Variants of a minibinder against SsgA

A tyrosine on a β-strand of the sporulation and cell division protein SsgA met the starting minibinder through both hydrogen bonds and packing. The binder, 81 residues long, ran its second strand alongside this tyrosine, while its first helix reached from the target's loops to a leucine-rich helical surface. The structures and binding effects described here came from computation, not from measurement.

Target sequence: MPVATSRSTAVTLPEGPFPHVALSAQLRFEASLPYGVCLAFPSRGPQGETLEWYFGRDLLAEGRLASAGDGDVRVEPGPDGRVLVTLNPHDAGRTVVSVPAKAVAAFLNDAFTLVPPGTESEHLDLDAVLAQLFP

Starting binder: HERRILVEELVKERVIPEVSESEIRAIVRGMMPELGREFARILRRKDYDALRVELEFKPEVERRGGKIIIRVELDVFIIVR

A model of the two together, with the target as the first chain:
Amino acid sequence: MPVATSRSTAVTLPEGPFPHVALSAQLRFEASLPYGVCLAFPSRGPQGETLEWYFGRDLLAEGRLASAGDGDVRVEPGPDGRVLVTLNPHDAGRTVVSVPAKAVAAFLNDAFTLVPPGTESEHLDLDAVLAQLFP
Amino acid sequence: HERRILVEELVKERVIPEVSESEIRAIVRGMMPELGREFARILRRKDYDALRVELEFKPEVERRGGKIIIRVELDVFIIVR
């Protein structure tokens, strides 16, 4: 059984120098980190490495429907079937990532199939933790 | 060449009378989701620029003066280049 899911999609950076240029991105989820999701940009690091950002799964789920997040990440619906993920929204160097809403919805459906909301703690390997108490 | 960095340390503690091993297991089992929800609340405000994020639970039981102190810590590590 898969314990992780991912979805590749093309995004844009609407506040960047090339707002119409598509970038390859990947949404990632794994059951071992059931509260979070990852937005990854292959080969976009300064030395050609992948850049990855982890943030709340419930933030993404809520924000695709109505603006959410008052900290380091904001998620909100955008025009033309987009979801806008803003990294460091209060910083002058903020990054806005425009992601197709259909890709976000499909990714979240897959992630929620693996770990339904409210069941996250069942994926924390409770038996292994309890074994530490009474070897 | 990866580095493992502790970014969050979340703790729950309970002091109870001496009870069976079975009851201690049940109490720890109940504390873990509480810590998980606390981390979920952090993720609504923070992100992590990281290769991976790892969760580590550290349960501990100490006996003092006819009482049991149950402590569960959730450490959150990031893995970076």

Each design introduced a mutation into the parent sequence, the best binder up to that point.

The predicted interface after D49R was plausibly more stable. Both aspartate and arginine at this strand position packed on target Trp53, but neighbouring binder Asp47 gained packing and a backbone hydrogen bond with target Asp72, while binder Arg29 eased away from target Leu126. A positive charge may have suited this acidic region better. D49R was carried forward.

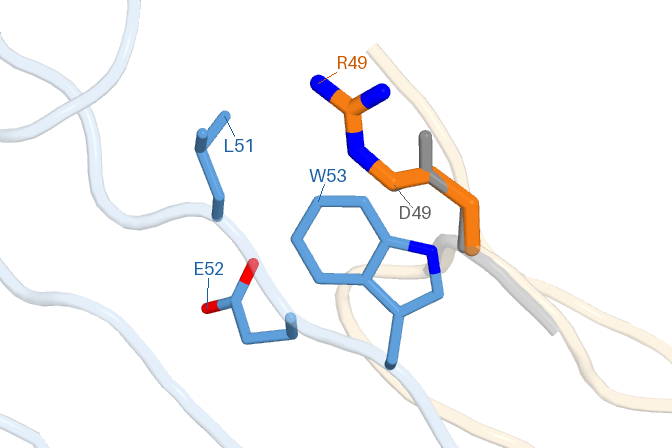
D49R beside target Leu51, Glu52 and Trp53, with the old side chain in gray, the new one in orange and target residues in blue. Dashes in these pictures mark polar contacts in a single prediction; the text goes by what most predictions agree on, which may be fewer bonds.

In the model, R29P appeared to leave the binder far worse at binding. Arg29, in the binder's first helix, had only grazed target Leu126 and Leu130, yet the variant could not be placed reliably on the target. Proline lacks the backbone hydrogen that a helix uses for bonding, so it may have distorted the helix.

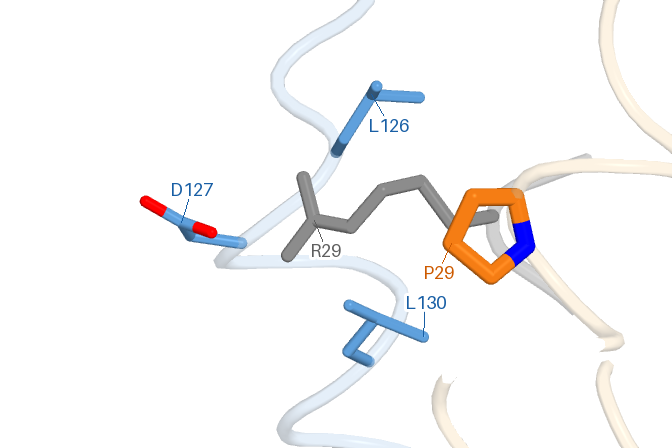
R29P laid onto the parent's pose, near target Leu126, Asp127 and Leu130.

The K46F change seemed to hurt predicted binding greatly. In the binder's loop, Lys46 had lightly touched target Tyr54, Phe55 and Asp72. Phenylalanine lost the touch on Phe55, and binder Asp47 stopped packing on Asp72, although binder Phe39 gained target Leu33. These small shifts hardly explained so large a drop; removing a positive charge near Asp72 may have contributed.

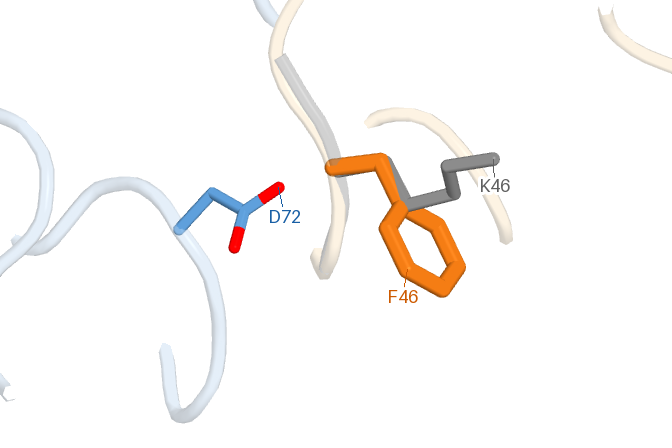
K46F beside target Asp72.

After E60L, the modelled interface was about as stable as before. Glutamate and leucine at this strand position both merely brushed target Leu133, suggesting that a hydrophobic side chain had little to pack against. The parent sequence was retained.

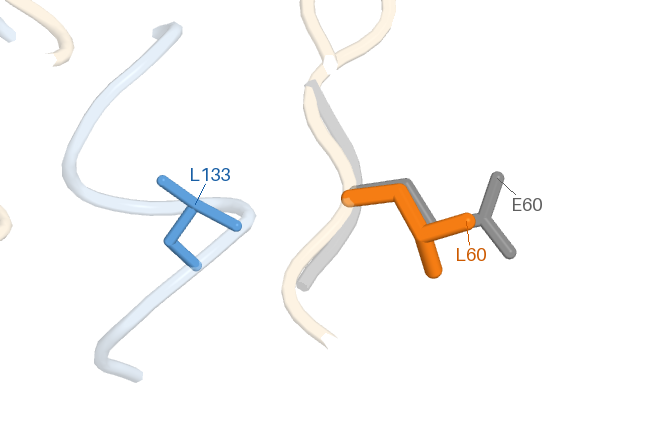
E60L beside target Leu133.

A50Y appeared to make the binder much poorer at binding in the model. Binder Ala50 had paired backbone to backbone with target Glu52, whereas the tyrosine variant yielded no dependable bound arrangement. A large ring probably did not fit where the strands met.

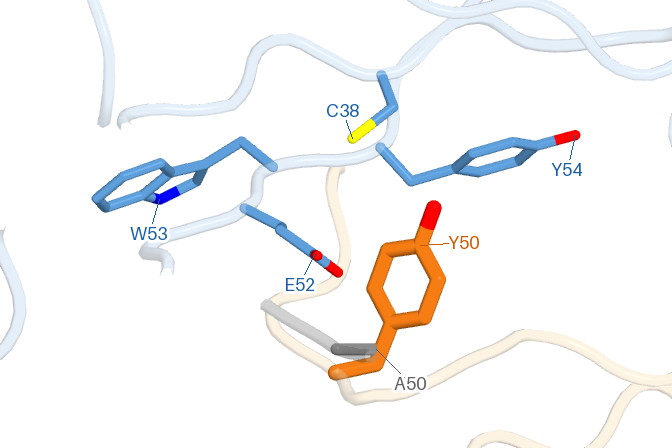
A50Y among target Cys38, Glu52, Trp53 and Tyr54.

The P33E change seemed to help predicted binding. Both residues packed on target Ser121, and the differences lay elsewhere. Binder Arg29 and Met32 gained packing on target Leu130, as did binder Phe57 on target Leu126, while contacts with target Gln132 and between binder Leu55 and target Tyr35 were lost. Removing a proline may have let the first helix settle against the leucines. P33E joined D49R in the parent sequence.

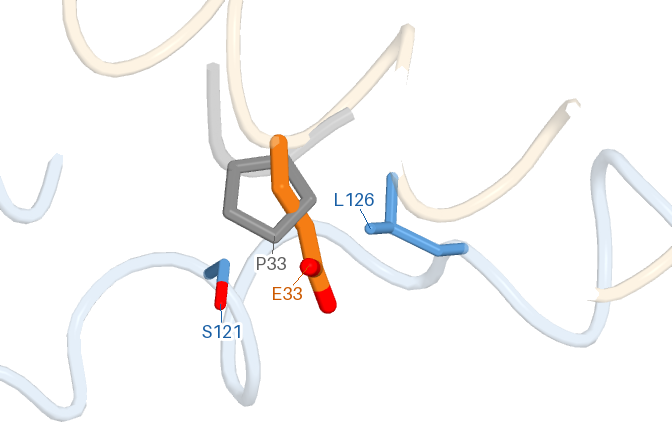
P33E near target Ser121 and Leu126.

The computed interface after R29K was plausibly as stable as the parent's. Lysine kept this helix position's salt bridge to target Asp127 and its packing on target Leu130, losing the packing on Leu126. Either positive side chain apparently served, and arginine stayed.

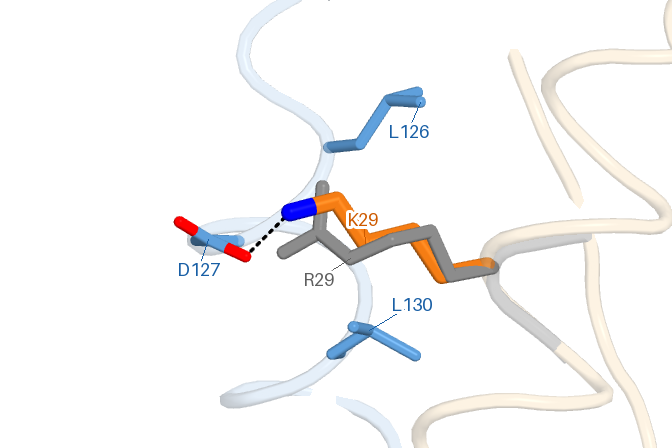
R29K near target Leu126, Asp127 and Leu130.

In the model, K46T appeared to leave the binder worse at binding. Threonine kept faint contact with target Tyr54 and Asp72 but not Phe55. Like phenylalanine, it removed the loop's positive charge near Asp72, a possible common reason why such different side chains both fell short.

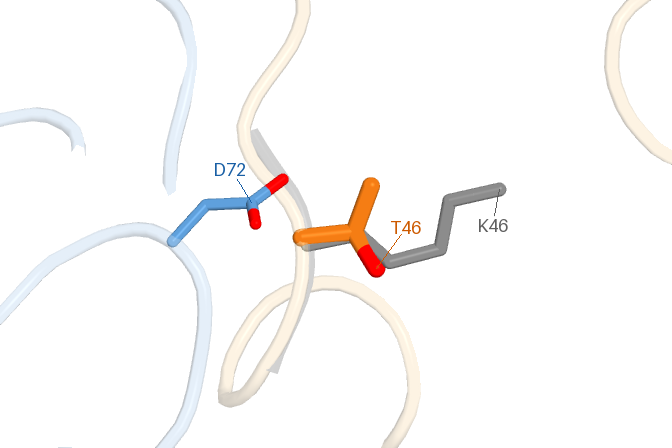
K46T beside target Asp72.

The R45H change seemed to do nothing to predicted binding. At the end of the binder's first helix, histidine replaced a salt bridge to target Asp70 with a hydrogen bond and preserved the backbone bond to target Asp72. The salt bridge thus looked dispensable. The mutation was not adopted.

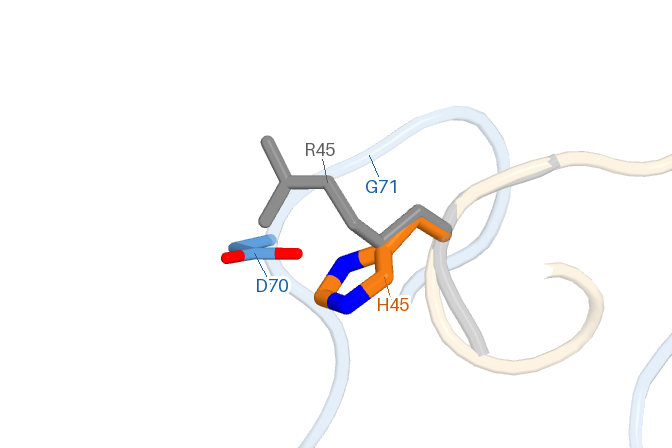
R45H beside target Asp70 and Gly71.

Predicted interface stability after E21R was essentially unchanged. Like glutamate, arginine at this helix position packed on target Phe134, and it added hydrogen bonds to the backbone of target Phe134 and Pro135. Binder Arg25 also gained a salt bridge to target Asp127, and binder Val28 reached Phe134. The added contacts brought no evident benefit, and Glu21 remained.

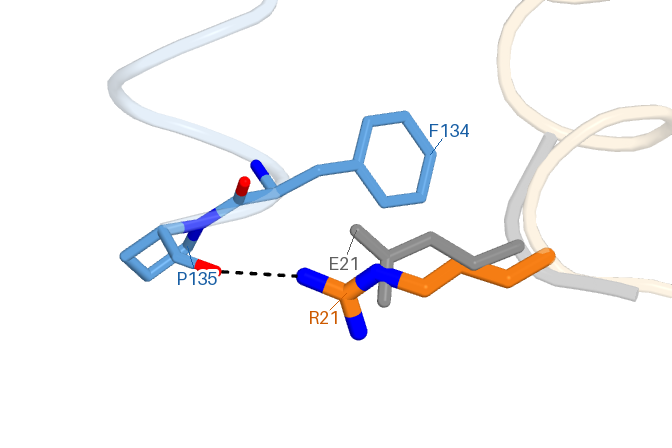
E21R beside target Phe134 and Pro135.

R45K appeared to leave the modelled binder no better or worse at binding. Lysine lost the salt bridge to target Asp70 but kept the backbone bond to target Asp72. As with histidine, this suggested that the backbone mattered more here than the side chain. The parent sequence stood.

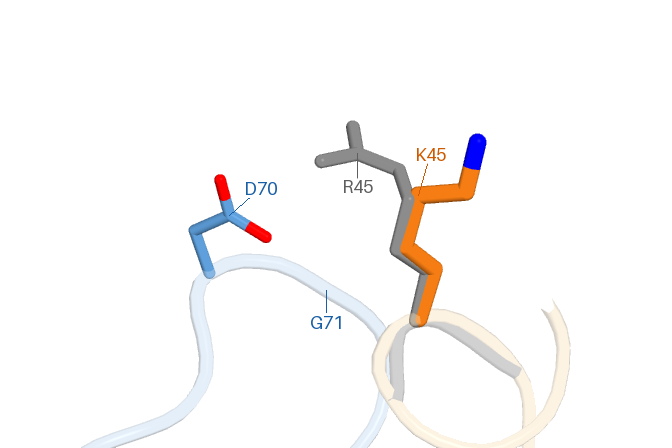
R45K beside target Asp70 and Gly71.

The L43K change was predicted to hurt binding severely. Leu43, late in the binder's first helix, had packed on target Tyr35 and Phe55 and bonded backbone to backbone with Gly56. Lysine lay instead against target Gly71 and Asp72, and the binder shifted. Despite new contacts elsewhere, binder Arg44 lost its salt bridge to target Glu62, and binder Arg45 and Asp47 lost their hydrogen bonds to Asp72. The aromatic patch probably could not accommodate a buried charge.

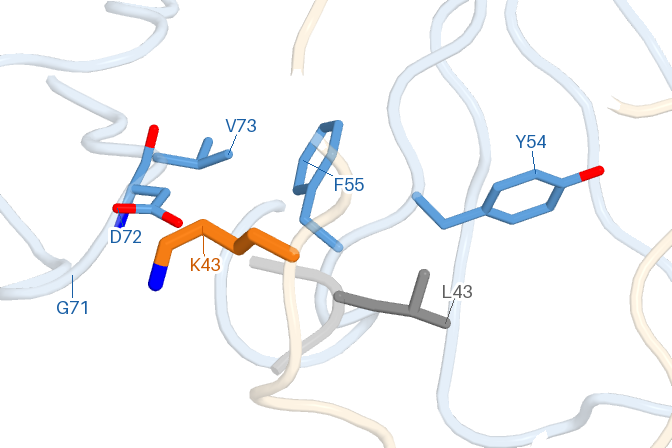
L43K with the old binder laid onto the new pose, near target Tyr54, Phe55, Gly71, Asp72 and Val73.

The modelled interface after M32W was plausibly less stable. From the binder's helix, Met32 had rested on target Leu126, Val129 and Leu130; tryptophan rested on Ser121, Leu124 and Leu126. Binder Arg29 and Phe57 also lost packing on this surface. The rigid ring may have crowded a cluster that flexible methionine fitted.

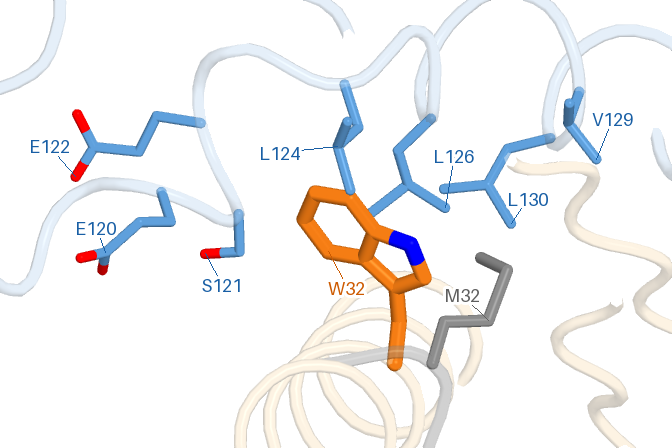
M32W among target Ser121, Leu124, Leu126, Val129 and Leu130.

In the model, D47P appeared to leave the binder better at binding. Asp47, in the binder's loop, had packed on target Trp53, Asp72 and Val73, hydrogen bonding to Asp72 but also placing like charges close together. Proline gave up that bond, kept the packing and reached target Leu87. Binder Arg44 gained a backbone bond to target Asp70, and binder Arg49 a salt bridge to target Glu49. Relief of repulsion, added hydrophobic contact and a stiffer loop may all have contributed. D47P was carried forward.

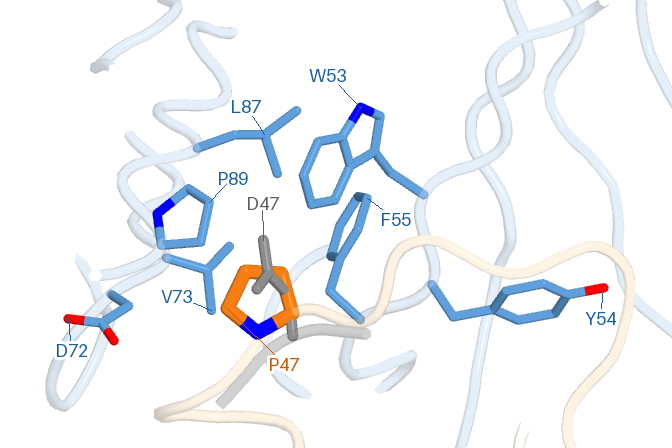
D47P among target Trp53, Asp72, Val73 and Leu87.

The R29K change, repeated in this new parent sequence, seemed to do nothing to predicted binding. Lysine again held target Asp127 and Leu130 while giving up Leu126, so that packing appeared expendable. Arg29 was retained.

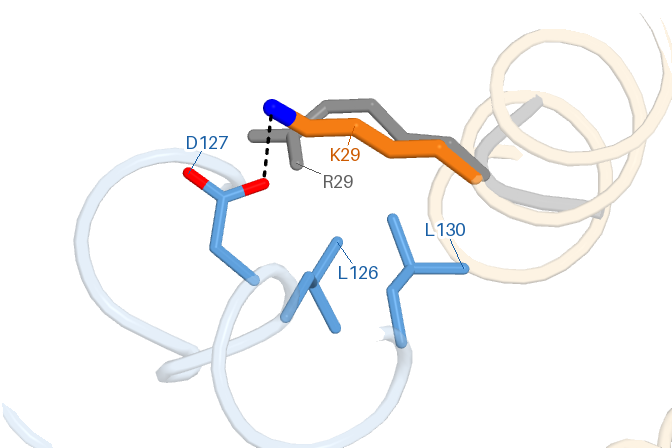
R29K beside target Leu126, Asp127 and Leu130.

The predicted interface after A50R was far less stable. Arginine kept alanine's backbone bond to target Glu52 and packing on Tyr54, adding a salt bridge to Glu52 and contact with target Cys38. However, hydrogen bonds from binder Leu51 to target Tyr54 and from binder Arg44 to target Asp70 disappeared. Together with A50Y, this suggested that bulk here disturbed the strand's fit by more than new contacts could repay.

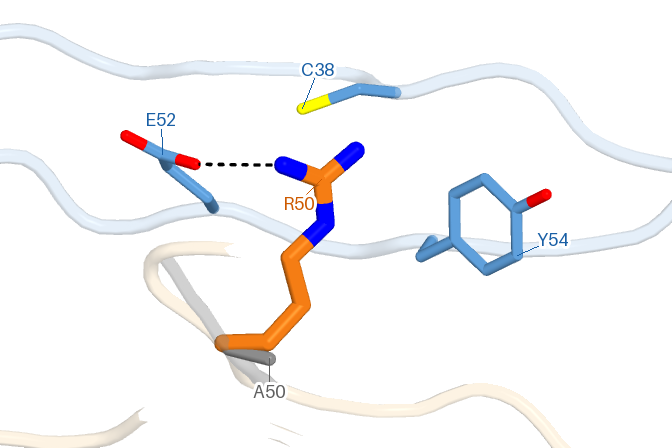
A50R among target Cys38, Glu52 and Tyr54.

The best design combined D49R, P33E and D47P. It was predicted to bind far better than the starting binder, with a confidently modelled interface.

Final binder: HERRILVEELVKERVIPEVSESEIRAIVRGMMEELGREFARILRRKPYRALRVELEFKPEVERRGGKIIIRVELDVFIIVR

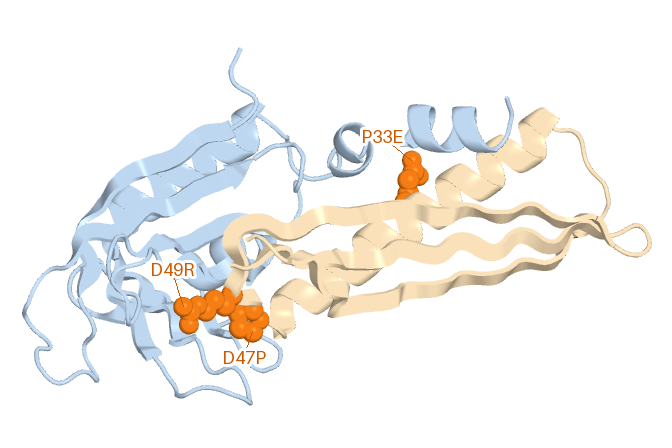
The final complex, with the target in pale blue, the binder in pale orange and the side chains changed by P33E, D47P and D49R as orange spheres.

Overall, the predictions favored a binder whose strand paired with target Glu52 and Tyr54 through positions 48 and 50, with a small residue at 50. They favored hydrophobic leucine at binder position 43 against target Tyr35 and Phe55, and flexible methionine at 32 against the leucine-rich surface, which binder Val28, Phe57 and Pro59 also covered. Near the target's acidic residues, the preferred binder had lysine at 46, proline rather than aspartate at 47, and arginine at 49. Binder position 29 accepted arginine or lysine, and positions 21, 45 and 60 tolerated the substitutions tried. The features to avoid in the binder were proline at helix positions 29 and 33, bulky side chains at 32 and 50, a charge at 43, and loss of the lysine at 46.